The starting design is a 64-residue minibinder that lays two helices, joined by a loop, against the flavin prenyltransferase UbiX.

Target sequence: MKILIAITGASGMPYAAKLIETFENLNVNYNGIVSTPALKIFRRETENKTALLQKFYSDANMEAPFSSGSSSVDAMVIIPCSMKTLAAIAGGYASNLITRSADVMLKERKKLIIVPRETPLNSIHLENMLKLSNMGAVILPAMPAFYHSPENIEDILNFIAGKVLDVLEIKNNLYRRWGD

Starting binder: GRAEQVRQLIRLIQQMQANAEEFKEYIRENYPPDNEFAQETLKGADDFLAYLEGNKQAYQAELQ

In silico complex, binder last:
Amino acid sequence: MKILIAITGASGMPYAAKLIETFENLNVNYNGIVSTPALKIFRRETENKTALLQKFYSDANMEAPFSSGSSSVDAMVIIPCSMKTLAAIAGGYASNLITRSADVMLKERKKLIIVPRETPLNSIHLENMLKLSNMGAVILPAMPAFYHSPENIEDILNFIAGKVLDVLEIKNNLYRRWGD
Amino acid sequence: GRAEQVRQLIRLIQQMQANAEEFKEYIRENYPPDNEFAQETLKGADDFLAYLEGNKQAYQAELQ
Repeated sequence: MKILIAITGASGMPYAAKLIETFENLNVNYNGIVSTPALKIFRRETENKTALLQKFYSDANMEAPFSSGSSSVDAMVIIPCSMKTLAAIAGGYASNLITRSADVMLKERKKLIIVPRETPLNSIHLENMLKLSNMGAVILPAMPAFYHSPENIEDILNFIAGKVLDVLEIKNNLYRRWGD
Repeated sequence: GRAEQVRQLIRLIQQMQANAEEFKEYIRENYPPDNEFAQETLKGADDFLAYLEGNKQAYQAELQ
């Protein structure tokens, strides 16, 4: 199974870093895309974890091998997903590598997981999320992050990464599930 | 029509509320109730739930 992870310009970059580290630890086959605004936020929020993005494609690179239907990408995760990216995908506006790749996943009825990170939410955001949910996307909102206790934030990161892995059907023990 | 879309929006919000409630239970199981990190985290989840509830109530009112 080959997974595409995309990072867009929103707060919540530790969620993306945790998922990437988990993919590395589990030897998951993946490729990455990062938007230009997301790169600056990632550097700031993850304190020197930018090495995780060394092999990531720019969202401006429309020549990446997964930008067409000939790619063997099985699932895509957008984490965090900005409200701009959400709106673009919901409107069919596939102007960059991330939104184009998401459009291909929807067209081919492959798993597309959207991890939005925005508070407060408004009806425009919710209606865009509904449109994508009706097209088969999975909407997994990230919880607000609390950075005052860095060692305790791992429990929050593990919960969201674990939920993403569950949707991808990748066995994991990142969080305790009810009835385990 | 619009009424069906609104019912779908209410169901989507309910799914998000359920996920946030599961998260709160996960935090309660991992920390004692007087833990400051857990209290702040549960408050953040409750703030998120309040935003979802406000939107849900607006959509419910639209159906009337």

All structures and binding changes here come from computation, and none is measured.

Binder helix 1 sets L9, L12, I13 and M16 against a hydrophobic patch around target L126 and L130. Further along, binder F23 and Y26 lie against target F159. Helix 2 brings F37 and T41 to target I156, and F48 to target P141 and M143. Polar links include salt bridges from binder R2 to target E127 and from binder E22 to target K163. Each candidate is an edit of the best binder so far, called the parent, and is compared with it.

## Candidate 1: N19L

Predicted affinity class for N19L: greatly improved. In the middle of helix 1, the asparagine only grazes target F159. Leucine settles against target P141, M143, F159 and K163. This surface is largely nonpolar, so the gain probably comes from covering it with a hydrocarbon side chain that needs no hydrogen-bond partner. N19L is carried forward.

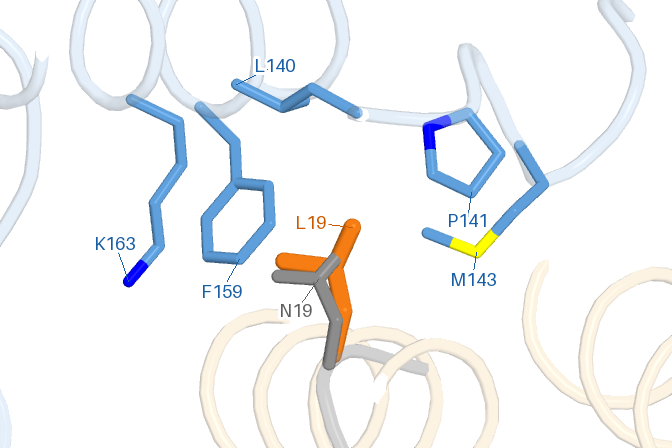
N19L, with the old side chain in gray, the new one in orange, and target L140, P141, M143, F159 and K163 in blue. Each close-up shows one of several predicted models, with close polar atoms joined by dashes; the description keeps to bonds found in a majority of the models.

## Candidate 2: R2N

Should R2N be made, recognition of the target is expected to deteriorate. Arginine at the start of helix 1 forms a salt bridge with target E127, whereas the shorter, neutral asparagine finds no lasting partner. Binder N55 also loses its hydrogen bond to the target L121 backbone. The charge pair appears worth keeping, and the parent stays.

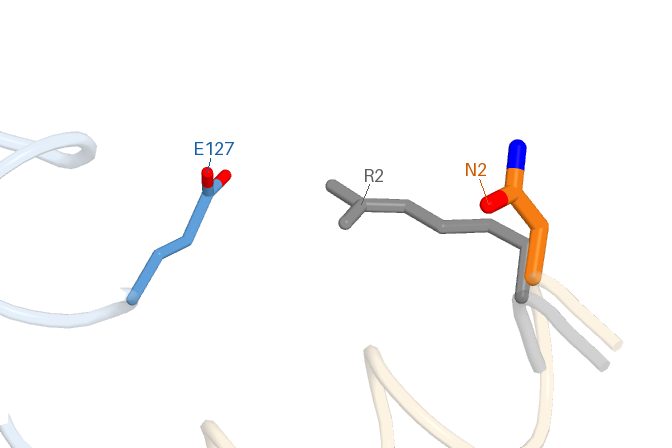
R2N shown with target E127.

## Candidate 3: L12A

Here is the call for L12A: predicted binding is sharply down. Leucine on helix 1 reaches target M129, L130 and I139, while alanine retains only L130. Nearby contacts rearrange, and binder R2 loses its salt bridge to target E127. A methyl group probably leaves this hydrophobic patch underfilled, and L12 is retained.

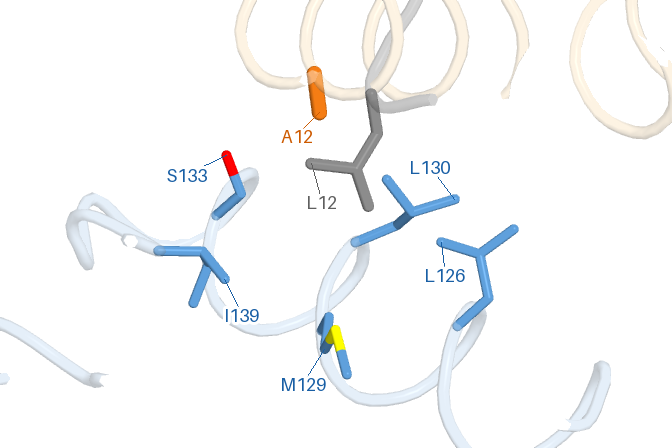
L12A with target L126, M129, L130, S133 and I139.

## Candidate 4: L19E

Outcome for variant L19E: binder likely far looser than the parent. Glutamate makes a salt bridge with target K163 but gives up leucine's packing against target P141, M143 and F159. Binder F37 and F48 gain contacts, while N55 loses its hydrogen bond to the target backbone. The new charge pair seems unable to repay the cost of placing a carboxylate on a nonpolar surface.

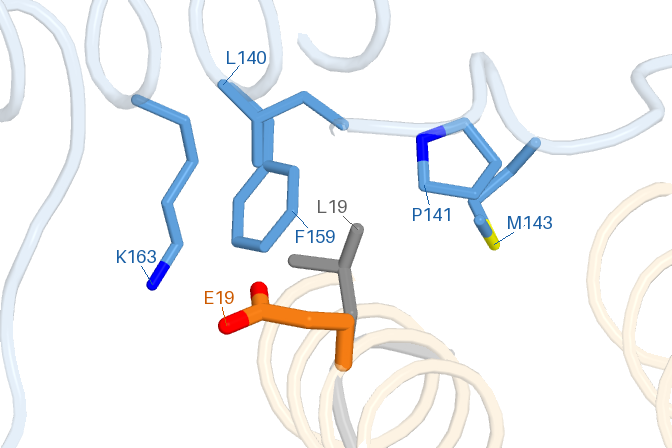
L19E with target L140, P141, M143, F159 and K163.

## Candidate 5: F23L

With F23L in place, the binder is predicted to hold the target much more loosely. Leucine at this helix 1 position still meets target M143 and F159 but no longer reaches I156. Binder Y26 and Y31 also lose hydrogen bonds to the backbone of target D155 and N152, respectively. Hydrophobicity alone appears insufficient here, and the ring's size and shape may help seat its neighbors.

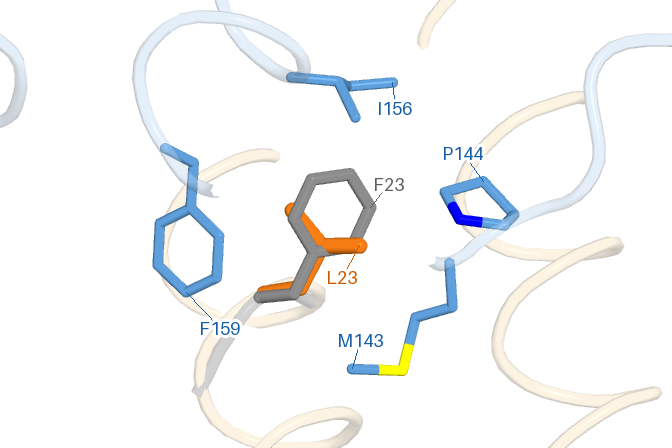
F23L beside target M143, P144, I156 and F159.

## Candidate 6: L12K

Predicted affinity class for L12K: severely compromised. The variant cannot be placed reliably on the target, so its contacts are unknown. The parent's leucine lies against target M129, L130 and I139, where a charged amine would plausibly be costly to bury. Together with L12A, this suggests a need for both bulk and nonpolar character.

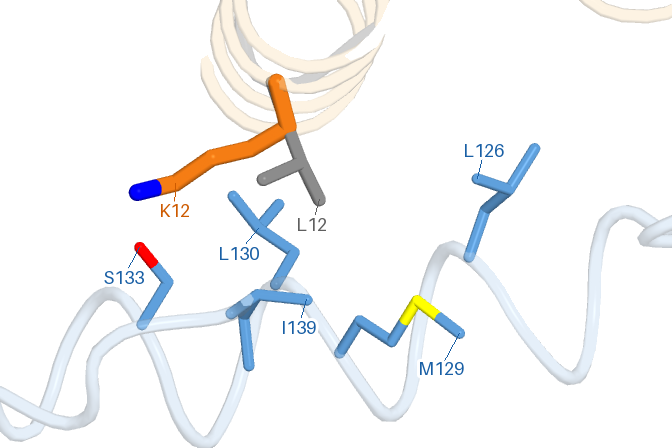
L12K laid onto the parent's pose, with target L126, M129, L130, S133 and I139.

## Candidate 7: Y51N

Should Y51N be made, recognition of the target is expected to improve. Tyrosine on helix 2 rests against target T119 and P120. Asparagine keeps the P120 contact and adds a hydrogen bond to the target L121 backbone. Elsewhere, binder F48 gains target P144, and binder Y31 loses its bond to the target N152 backbone. A compact amide may suit the backbone of this target loop better than a large ring does. Y51N joins N19L in the parent.

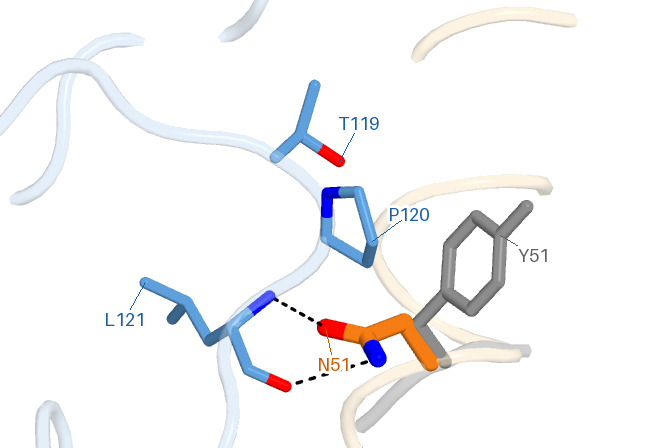
Y51N beside target T119, P120 and L121.

## Candidate 8: N30R

The call for N30R: modelled binding is flat. Asparagine at the end of helix 1 has no stable contact, while arginine reaches target D155 and forms a salt bridge. Competition with water and the cost of ordering a long side chain may cancel the benefit. The edit is not kept.

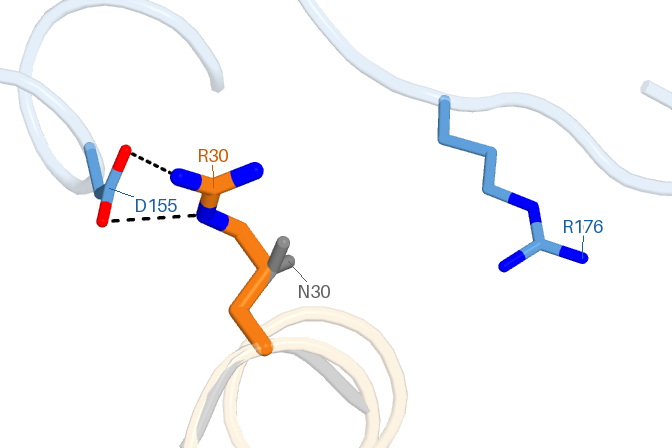
N30R with target D155 and R176.

## Candidate 9: E29P

Outcome for variant E29P: binder likely on par with the parent. Binder E29 pairs with target R176 in the starting design, but in the parent it only brushes that residue, as does proline. Proline usually disrupts helices, and may be tolerated here because helix 1 is about to end. E29 stays.

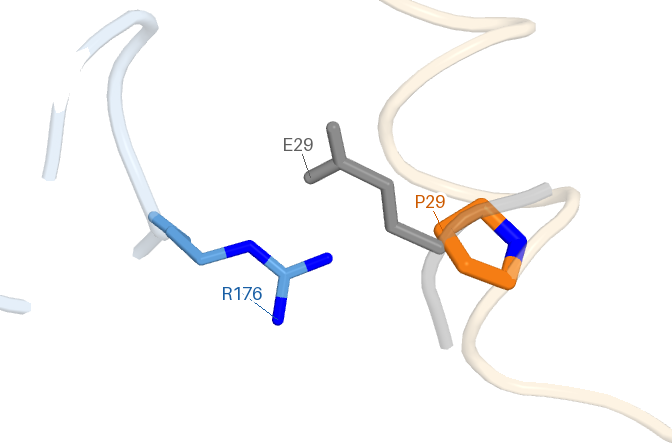
E29P shown with target R176.

## Candidate 10: E36D

Once E36D is made, the binder is predicted to bind the target as before. Neither acid makes a persistent target contact from this position early in helix 2. Shortening the side chain while keeping its charge presumably changes little at the interface, and the parent stands.

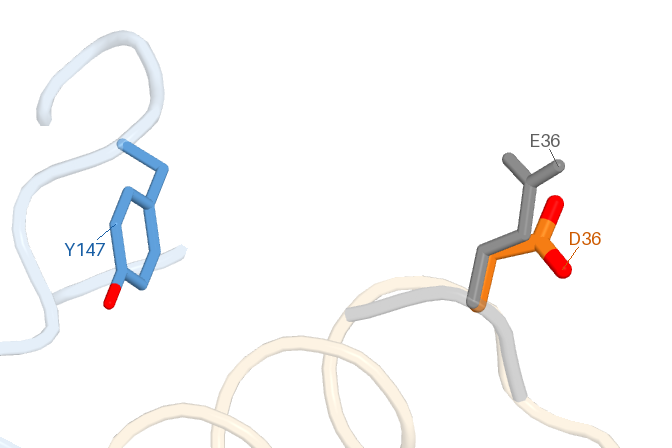
E36D shown with target Y147.

## Candidate 11: E40L

Predicted affinity class for E40L: unaltered. Glutamate on helix 2 leans against target Y147, and leucine does not maintain that contact or find another. The interaction appears to contribute little, and the more hydrophobic side chain brings no new packing. The edit is set aside.

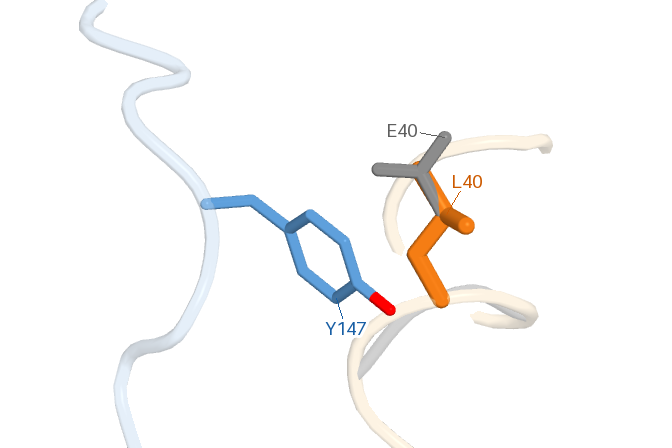
E40L shown with target Y147.

## Candidate 12: L9Y

Should L9Y be made, recognition of the target is expected to deteriorate sharply. Tyrosine on helix 1 touches target L126, E127 and L130, just as leucine does. However, target E127 loses both its salt bridge with binder R2 and its hydrogen bond with binder Y59. The larger ring may crowd this polar arrangement, so L9 stays.

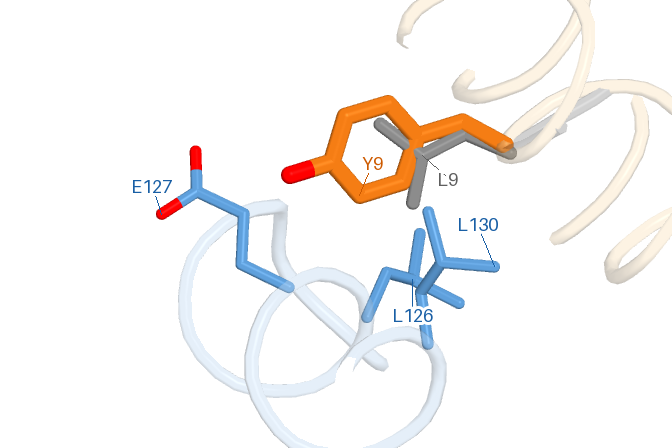
L9Y with target L126, E127 and L130.

## Candidate 13: Y31N

Here is the call for Y31N: computed binding is flat. From the binder's loop, tyrosine hydrogen-bonds to target N152 and D155, while asparagine only skims D155. These bonds may add little net stability because water can replace them at the interface edge. The parent is unchanged.

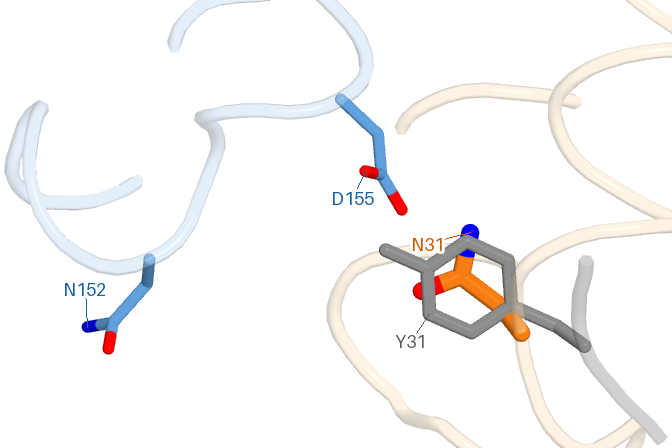
Y31N beside target N152 and D155.

## Candidate 14: E25K

Outcome for variant E25K: binder likely about as tight as the parent. Glutamate on helix 1 makes only glancing contact with target W178, and lysine has no consistent partner. Binder E40 also slips away from target Y147. Position 25 seems too peripheral for a charge reversal to matter, and the edit is dropped.

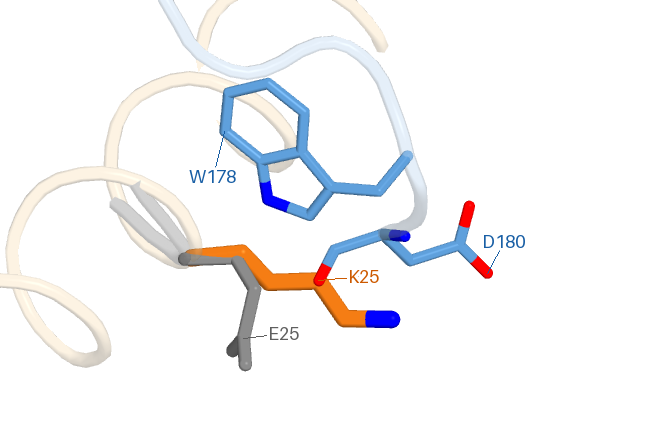
E25K with target W178 and D180.

## Candidate 15: Q5F

Once Q5F is made, the binder is expected to hold the target as before. Glutamine near the start of helix 1 scarcely reaches target L130, whereas phenylalanine lies across target E127, L130 and K131. Binder M16 gains target L126, and binder E40 loses target Y147. The partly charged surface may offer an aromatic ring little reward. Q5 stays.

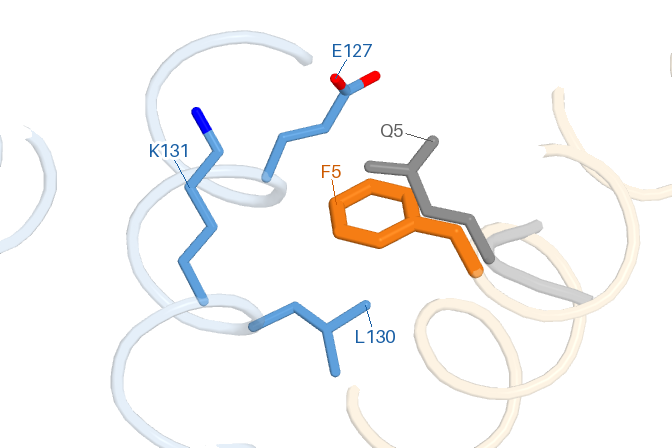
Q5F with target E127, L130 and K131.

## Candidate 16: M16F

Predicted affinity class for M16F: unaltered. In the parent, this helix 1 methionine contacts target P141. Phenylalanine extends to target L126, M129 and I139 as well, but binder L12 loses its own contact with I139. The ring may simply redistribute packing between neighbors, and the edit is not carried forward.

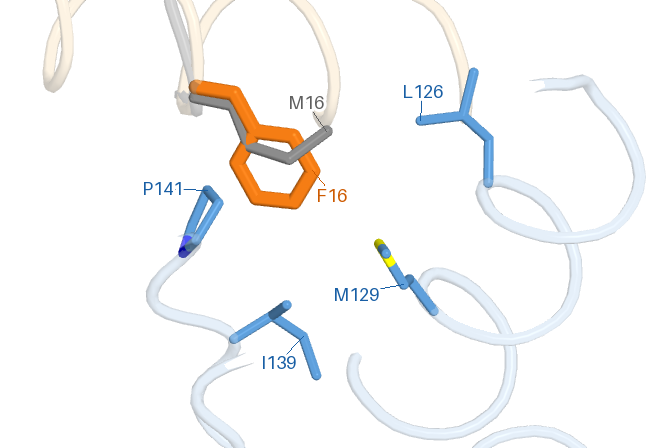
M16F with target L126, M129, I139 and P141.

## Candidate 17: G44F

Should G44F be made, recognition of the target is predicted to continue unaltered. Glycine on helix 2 hardly meets target P144. Phenylalanine rests against target P144 and F146, while binder E40 loses target Y147. There is evidently room for a ring, but the contacts do not explain why it brings no gain. G44 stays.

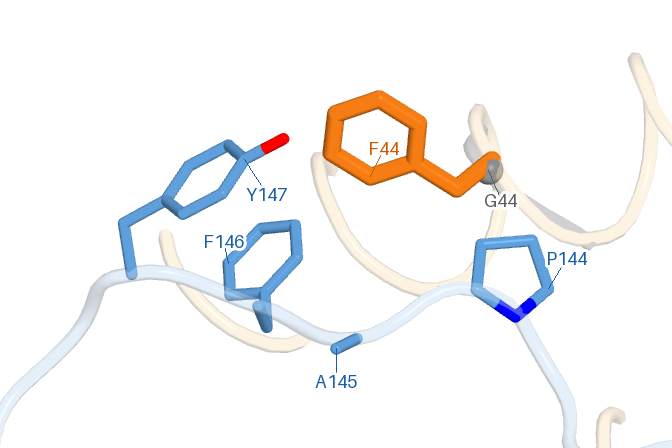
G44F beside target P144, A145, F146 and Y147.

## Candidate 18: F37S

The call for F37S: predicted binding is flat. Phenylalanine early in helix 2 touches target Y147, N152, I153 and I156, while serine only grazes N152 and I153. Binder Y26 gains a hydrogen bond to target D155, and binder E40 loses target Y147. The new bond may compensate, or the ring may contribute less than its contacts suggest. The parent stands.

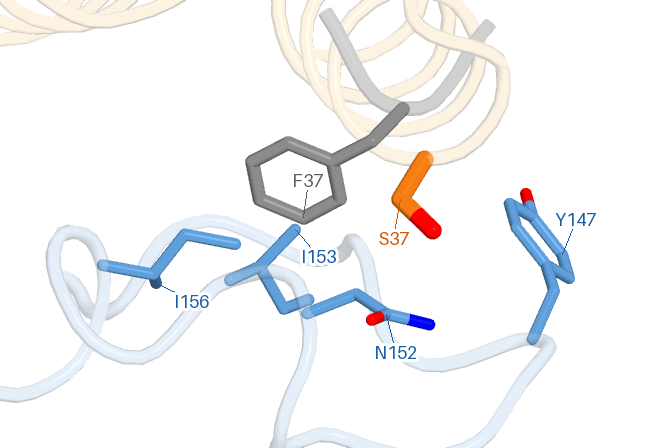
F37S with target Y147, N152, I153 and I156.

## The resulting design and what the target wants

The best design of the series is N19L/Y51N. It is predicted to bind far better than the start, with a confidently modelled interface.

Final binder: GRAEQVRQLIRLIQQMQALAEEFKEYIRENYPPDNEFAQETLKGADDFLANLEGNKQAYQAELQ

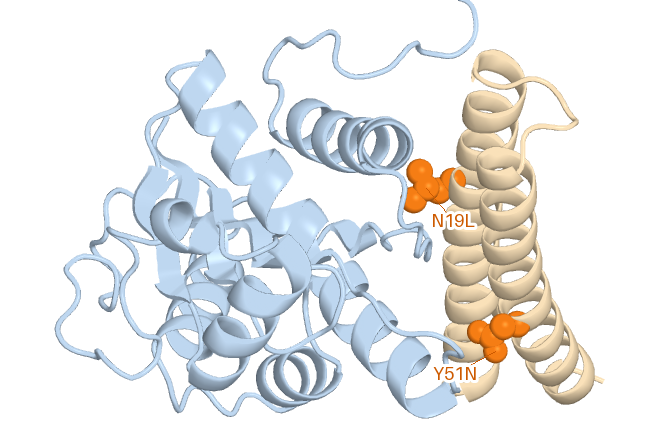
The whole final complex, with the target in pale blue, the binder in pale orange and the N19L/Y51N side chains as orange spheres.

The predictions favor a closely fitted hydrophobic face on binder helix 1. Leucine at 19 covers the target surface around P141, M143 and F159, leucine at 12 fills the patch at target M129, L130 and I139, and phenylalanine at 23 reaches target I156. Leucine at 9 appears to leave room for binder R2 and Y59 to engage target E127. On helix 2, the favored residue at 51 is a compact asparagine that can hydrogen-bond to the target L121 backbone.

The predictions argue against charge at binder positions 12 and 19, a polar amide at 19, smaller side chains at 12 and 23, a bulky ring at 9, and loss of the arginine at 2. Positions 5, 16, 25, 29, 30, 31, 36, 37, 40 and 44 each tolerate the one substitution tried, even where contacts appear or vanish. Extra contacts alone do not ensure tighter predicted binding, which depends most on nonpolar side chains of suitable size in the core and well-placed polar partners beside it.